# Nanobody mutations at the surface of a Caudoviricetes SMI1/KNR4 family protein

A loop phenylalanine, just beyond a glutamate-rich strand, marked the site addressed by a 123-residue nanobody (VHH) on an SMI1/KNR4 family protein from Caudoviricetes. All structures and binding outcomes described here were computed, not measured.

Target sequence: MTEEQFKEVSELIPNVYHELFECKEDIASRFEIPLSELEGLEILYAFYEYEDYSGSATVFYYDPKYQSYFEVRGGHCSCYGLEGQWEPEEIGFHTTFIEYIKRVNYKY

Starting nanobody: QVQLVESGGALVQPGGSLRLSCAASGFTSSIYSMRWYRQAPGKEREWVAGILPSSGDTSYEDSVKGRFTISRDDARNTVYLQMNSLKPEDTAVYYCAAASRGRRFGPRAQEYWGQGTQVTVSS

Modelled complex:
């Protein structure tokens, strides 16, 4: 990410980690993936909430290998967690990502 | 079987133009991203340009912006790299790469690479 691109993202997403996610290791732990799968990724937004026997998670990240932005979404009932749900979907390049996050209703 | 075949590499004079092609076949499903990379002798492979077929979104490495254009032809399942105003520094083997989507109960996302096509820019 360029310095200018980083500033633009930071203005829209001032806080990276939310609710049950406090760090990159928490993402790996909850999704039950090796921490190495997150190596080199820039986590831009990570939200995981568990209320009323229901879980909901969203992660946005930038991958410099692809010069592009990705989304992971997860959801579950009380029977299980986020395991097996790390399935990144490519959002697009910088301009497309910015337009996408302006339209998506996310928490902080 | 998934295959990516690059073509169009040649020897060209500085200031010249080339059009590279990447023909994709054997993809059974899903939207995939297409990217061009290049590798000069003794250097690491670097990203050059990318296109997302679903949206037509494109992006370029700074040193090629305004000179290179990536495009696609869905009818032929082919991605192109139009290279204009070529410089000796553009000399490299150019690789096409594609990423397939992962499946929840199947293979995870995979990268596919072509064999490369040589571009040489020299007087």
């Amino acid at each position: 990410m360029t310095e200018e691109q980083f500033k633009e993202v930071s203005e829209l997403i001032p806080n990276v980690y939310h609710e049950l996610f406090e760090c990159k290791e928490d993402i790996a732990s909850r999704f039950e993936i090796p921490l190495s799968e997150l190596e080199g990724l820039e986590i831009l937004y990570a939200f995981y909430e568990y209320e009323d026997y229901s879980g909901s998670a969203t992660v946005f990240y930038y991958d410099p290998k692809y010069q592009s932005y990705f989304e992971v979404r997860g959801g579950h009932c009380s029977c299980y967690g986020l395991e097996g749900q790390w399935e990144p979907e490519e959002i697009g390049f910088h301009t497309t990502f910015i337009e996408y996050i302006k339209r998506v209703n996310y928490k902080y | 079987q998934v295959q990516l075949v690059e073509s169009g590499g040649a020897l060209v004079q500085p200031g010249g133009s080339l059009r590279l092609s990447c023909a994709a076949s054997g993809f059974t499903s899903s939207i995939y991203s297409m990217r061009w990379y290049r590798q000069a002798p003794g250097k690491e492979r670097e990203w050059v340009a990318g296109i997302l077929p679903s949206s037509g979104d494109t992006s370029y490495e700074d040193s090629v912006k305004g000179r290179f254009t990536i495009s696609r032809d869905d009818a032929r399942n082919t991605v192109y790299l139009q290279m204009n105003s070529l410089k000796p520094e553009d000399t490299a083997v150019y690789y096409c790469a594609a990423a397939s989507r992962g499946r929840r109960f199947g293979p995870r996302a995979q990268e596919y690479w072509g064999q490369g096509t040589q571009v040489t820019v020299s007087s």

Numbering is sequential along each chain and follows no antibody scheme. All mutations were in the nanobody, and each mutant was compared with the working design, the best one up to that point.

At the start, S33 and R35 of CDR1 engaged target E90, while L52, D57 and S59 of CDR2 surrounded target F93. Framework residues Y37 and W47, with E111 of CDR3, met the target's K65–Q67 stretch.

## 1. D57L and R104G

Together, D57L and R104G were expected to weaken binding. Nanobody D57 had rested against target F93 and hydrogen-bonded to its backbone and to target T96, bonds a leucine side chain cannot make. R104, in CDR3, had no stable partner. The mutant could not be placed reliably, and the effects of the two mutations were not separable.

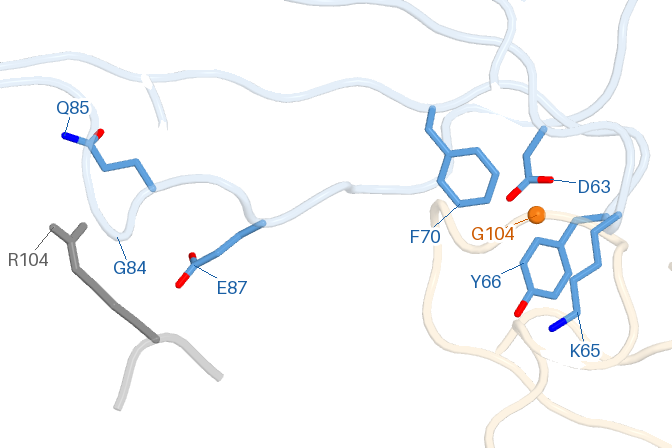
R104G overlaid on the earlier pose, with the old side chain gray, the new residue orange, and nearby target residues, including K65, Y66 and E87, blue. These views use one predicted model apiece and draw its polar contacts as dashes; a bond that most other predictions lack is treated as absent in the text.

## 2. F105Y

Per the model, binding moved upward after F105Y. This CDR3 position had lacked a consistent contact, whereas the tyrosine grazed target P88. Its hydroxyl may have suited the polar surroundings, although so light a contact explained little. The mutant became the working design.

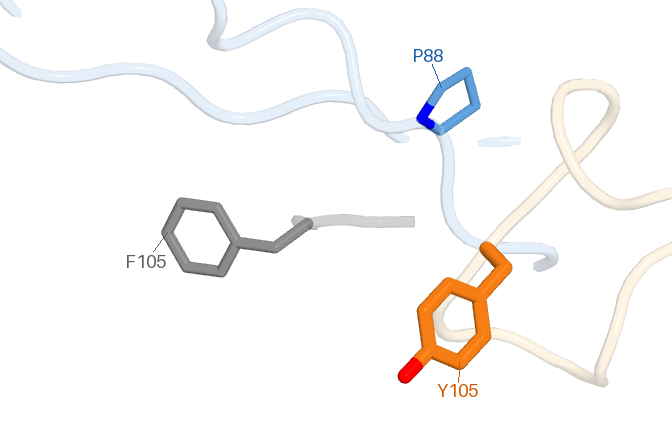
F105Y beside target P88, with the previous nanobody overlaid on the new pose.

## 3. P107G

The P107G mutant was predicted to bind about as well as the working design. Neither residue at this CDR3 position held on to the target. The pose shifted, and nanobody R108 recovered a salt bridge to target E37 seen in the starting design, without net benefit. Proline was retained.

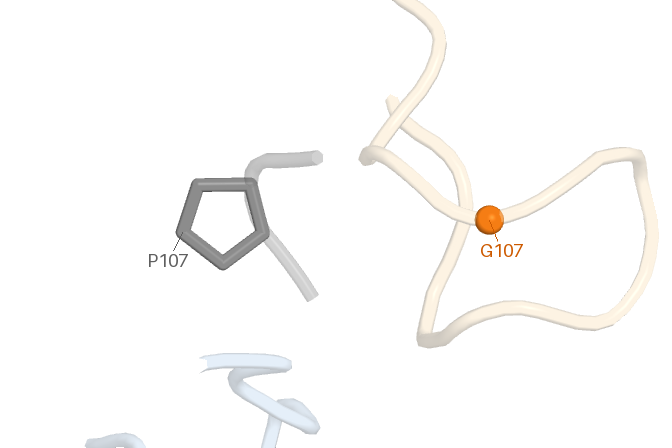
P107G, with the previous nanobody overlaid on the new pose and no target residue close enough to draw.

## 4. D57M

The computed verdict on D57M was greatly reduced binding. The CDR2 aspartate had lain against target F93 and hydrogen-bonded to target T96, and no dependable pose emerged without it. Methionine can pack against an aromatic ring but accepts hydrogen bonds poorly, suggesting that the polar interaction mattered.

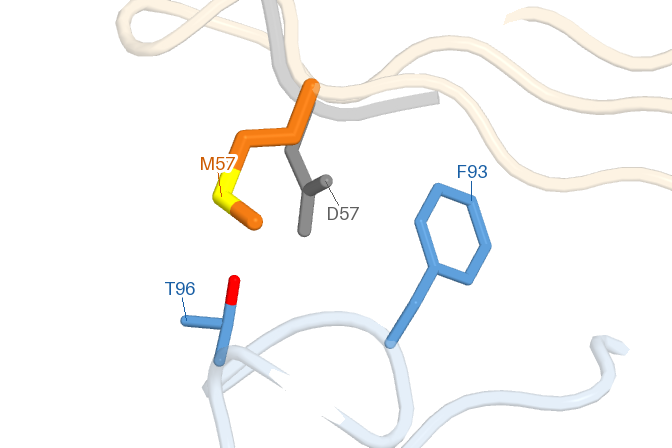
D57M overlaid on the earlier pose, near target F93 and T96.

## 5. D57R and S59G

D57R with S59G was expected to weaken binding severely. Both original CDR2 residues had touched target F93, and the mutant's placement was uncertain. Arginine reversed the charge facing target T96 and added bulk, while glycine removed a side chain beside the ring. Either could have contributed.

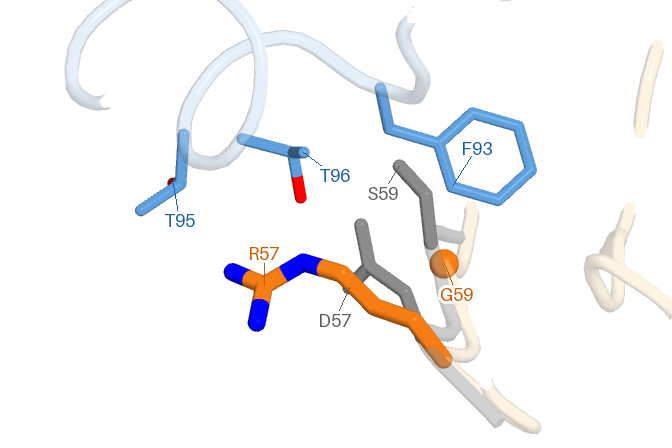
D57R and S59G with target F93, T95 and T96.

## 6. L52I

Modelled binding moved downward after L52I. The CDR2 leucine had covered target G92 and F93. In a shifted pose, isoleucine kept those contacts and reached target E90, while nanobody D57 gained a hydrogen bond to the target F93 backbone. These additions did not explain the decline, though branching nearer the backbone may have fitted less well.

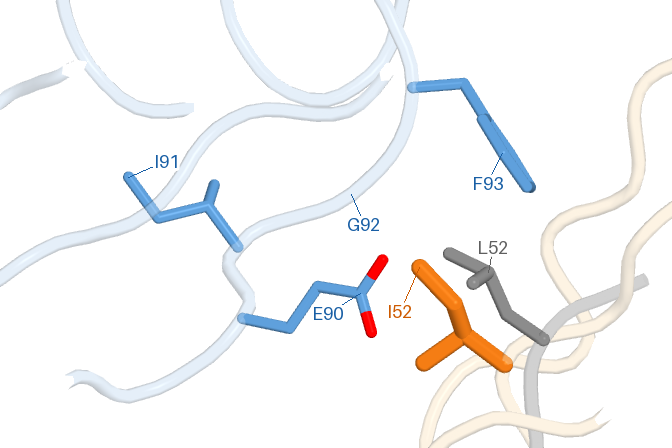
L52I with target E90, I91, G92 and F93.

## 7. D57I

The D57I mutant was predicted to bind far worse. Aspartate's contacts with target F93 and T96 gave way to a complex that could not be modelled with confidence. As with methionine, a hydrophobic side chain appeared to be a poor substitute for a short hydrogen-bond acceptor.

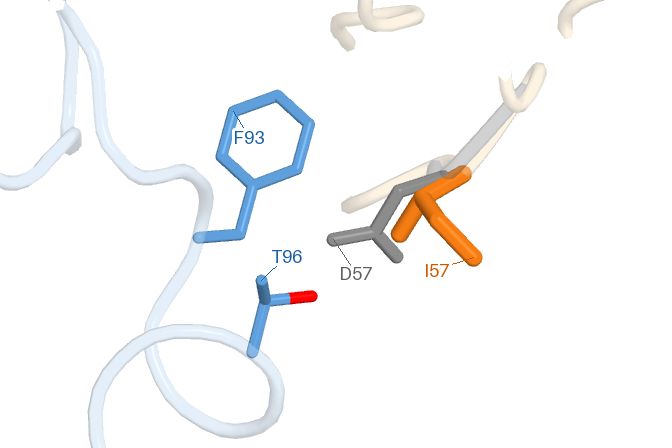
D57I overlaid on the earlier pose, beside target F93 and T96.

## 8. R35A and G50A

The predicted verdict on R35A with G50A was sharply reduced binding. R35 of CDR1 had formed a salt bridge with target E90, leaned on target Y66 and hydrogen-bonded to that residue's backbone. G50 of CDR2 had only brushed target F93. No reliable pose remained. Loss of the arginine was a plausible cause, but crowding by the new methyl group at position 50 could not be excluded.

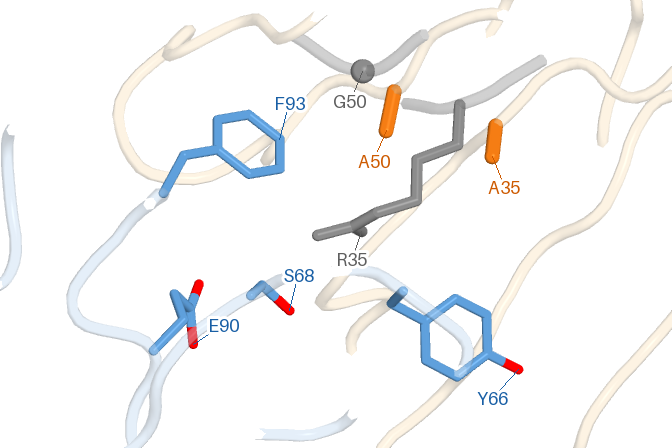
R35A and G50A with target Y66, S68, E90 and F93.

## 9. S33E and G106V

S33E with G106V was expected to weaken binding greatly. S33 of CDR1 had hydrogen-bonded to target E90, and G106 of CDR3 had skimmed target P88. The mutant had no well-defined placement. Glutamate may have repelled target E90, or valine may have strained CDR3; neither was tested alone.

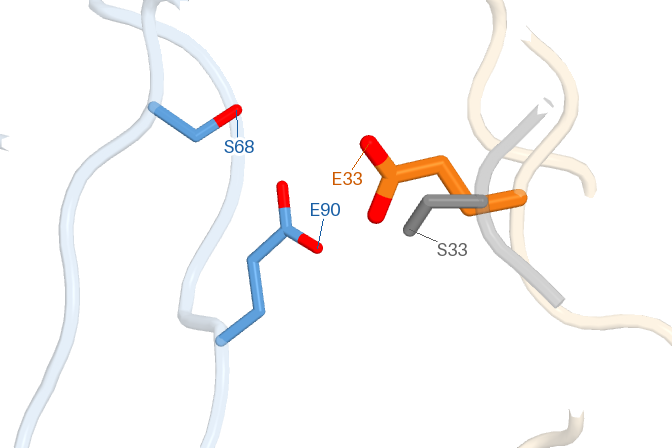
S33E with target S68 and E90.

## 10. S33V and Y105F

Per the model, binding rose after S33V and Y105F. In CDR1, valine exchanged serine's hydrogen bond to target E90 for packing against target F93. In CDR3, the restored phenylalanine lightly touched target E87 and E89 instead of P88. Nanobody Y32 gained packing and a backbone hydrogen bond at target I91, and nanobody L52 reached target T96, while nanobody Y37 and E111 lost polar links to the target's K65–Y66 segment.

This mutant became the working design. It differed from the start only by S33V yet ranked above it, which credited the valine, probably for its nonpolar contact with the ring.

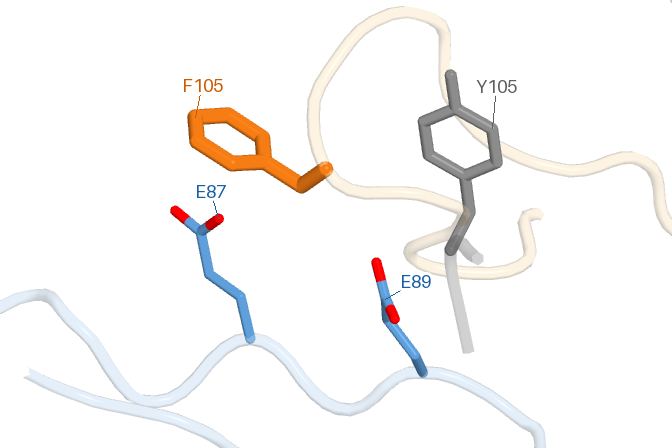
Y105F near target E87 and E89, with the previous nanobody overlaid on the new pose.

## 11. F105K

The F105K mutant was predicted to bind worse. Although phenylalanine had sat at the edge of target E87 and E89, lysine formed no lasting contact, and nanobody E111 lost its packing against target Y66. Nearby acidic residues were apparently not enough to favor a positive charge over an aromatic ring here.

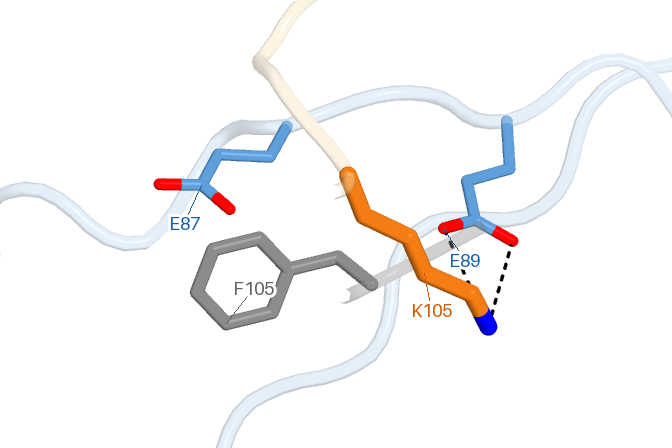
F105K with target E87 and E89.

## 12. D57G

The modelled verdict on D57G was much weaker binding. Aspartate had been hydrogen-bonded to both the side chain and backbone of target T96, and the glycine mutant gave no trustworthy pose. Since removing the side chain was also costly, bulk alone seemed unlikely to explain the earlier losses at this position.

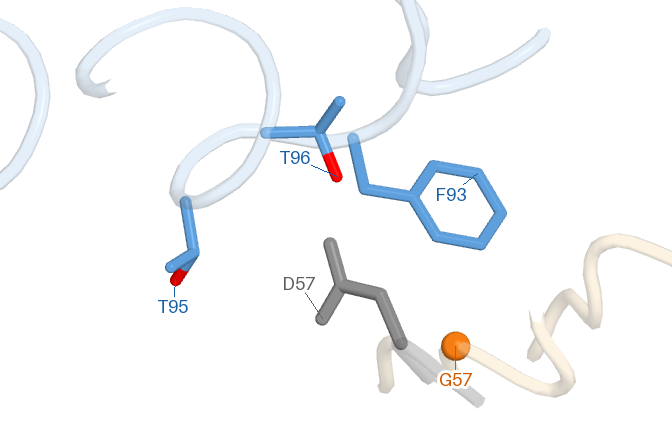
D57G with target F93, T95 and T96.

## 13. S59G

S59G alone was expected to cause a large drop in binding. Serine had rested on target F93, which glycine scarcely reached. The pose shifted: nanobody W47 gained contacts with target Q67 and F93, nanobody L52 traded target T96 for E90, and nanobody Y32 left target I91. The small serine may therefore have helped seat CDR2 around the ring.

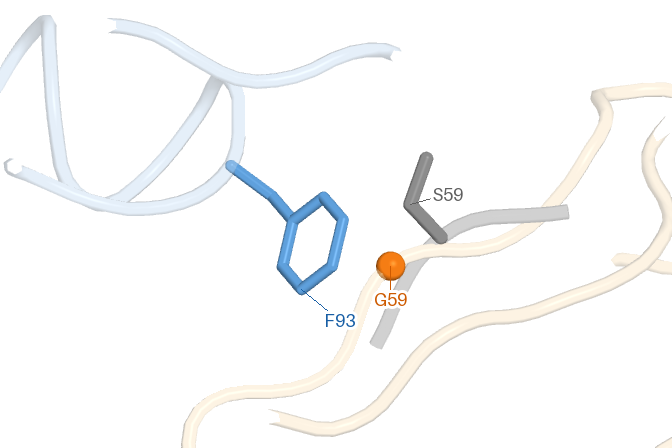
S59G beside target F93.

## 14. L52H

Computed binding fell after L52H. Histidine kept leucine's contacts with target G92 and F93 but not T96. In the shifted pose, nanobody Y32 lost target E90 and I91, while nanobody Y37 and E111 regained target K65 and nanobody R101 bonded to the target E90 backbone. Together with L52I, this suggested a preference for leucine's shape as well as its hydrophobicity.

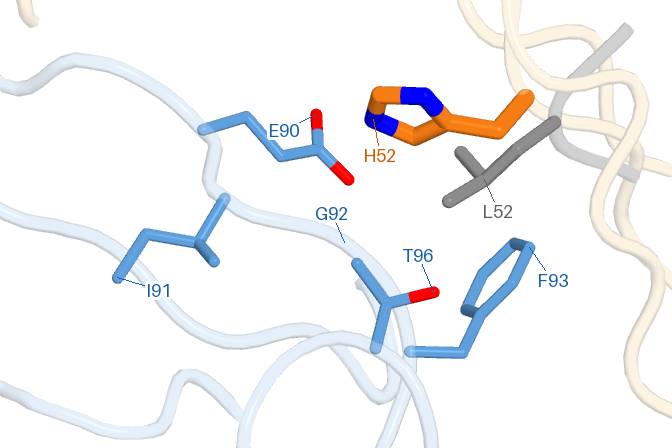
L52H with target E90, I91, G92, F93 and T96.

## 15. S29F

The S29F mutant was predicted to bind better. Neither residue at this CDR1 position made a persistent target contact, so the effect was presumably indirect, perhaps through loop conformation. R101 of CDR3 gained hydrogen bonds to the backbone of target E90 and I91 as nanobody Y32 withdrew from them, and nanobody Y37 recovered its bond to the target K65 backbone. The mutation was carried forward.

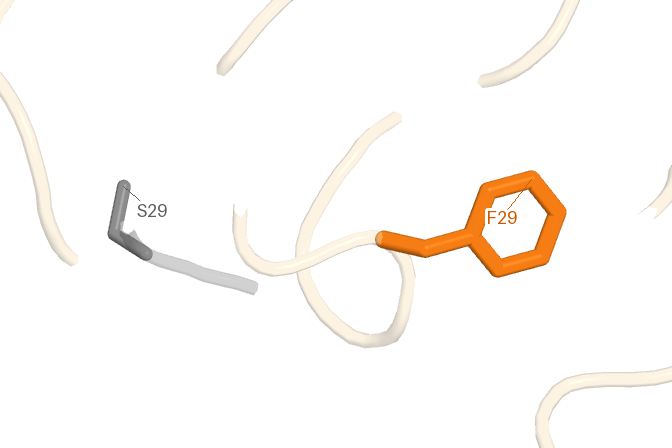
S29F, with the previous nanobody overlaid on the new pose and no target residue within drawing range.

## 16. G102T

The computed verdict on G102T was reduced binding. Both residues made only glancing contact with target P88 and E89, but the neighboring nanobody R103 lost its salt bridge to target E87. Glycine may have allowed a CDR3 conformation that positioned this arginine, and it was retained.

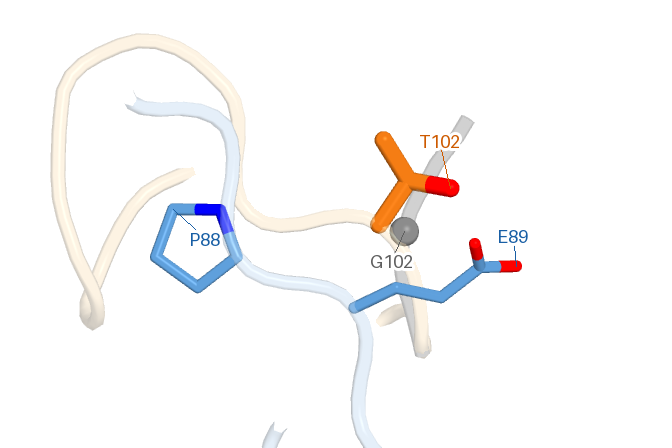
G102T with target P88 and E89.

## The final design and the target's preferences

The best design was mutant 15, which carried S29F and S33V. It was predicted to bind far better than the start, with a confidently modelled interface.

Final nanobody: QVQLVESGGALVQPGGSLRLSCAASGFTFSIYVMRWYRQAPGKEREWVAGILPSSGDTSYEDSVKGRFTISRDDARNTVYLQMNSLKPEDTAVYYCAAASRGRRFGPRAQEYWGQGTQVTVSS

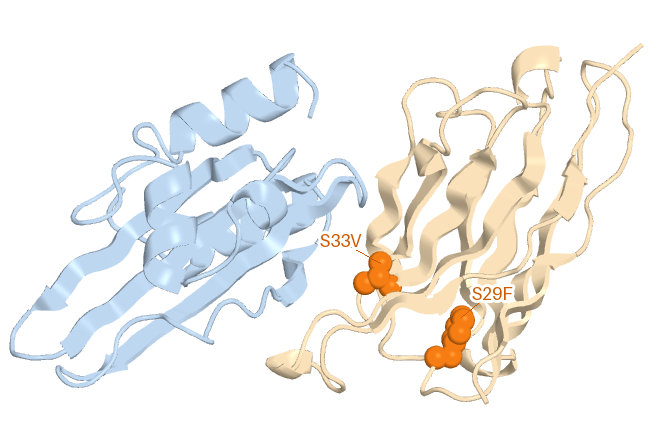
The final complex, with the target pale blue, the nanobody pale orange and the side chains that differ from the start as orange spheres.

The predictions favored close packing around target F93, with leucine at nanobody position 52, serine at 59 and an aspartate at 57 that hydrogen-bonded to target T96. Along the acidic stretch, nanobody R35, R103 and R104 paired with target E90, E87 and E89, respectively, and nanobody R101 held the strand's backbone, although none of these arginines was tested alone. Nanobody Y37, W47 and E111 covered target K65–Q67.

At the nanobody's supporting positions, the predictions favored valine at 33, phenylalanine at 29, glycine at 102 and an aromatic residue at 105. They disfavored hydrophobic residues or glycine at 57, glycine at 59, isoleucine or histidine at 52, threonine at 102 and lysine at 105. On the weaker evidence of paired mutations, they also argued against removing the arginine at 35 or placing an acidic side chain opposite target E90.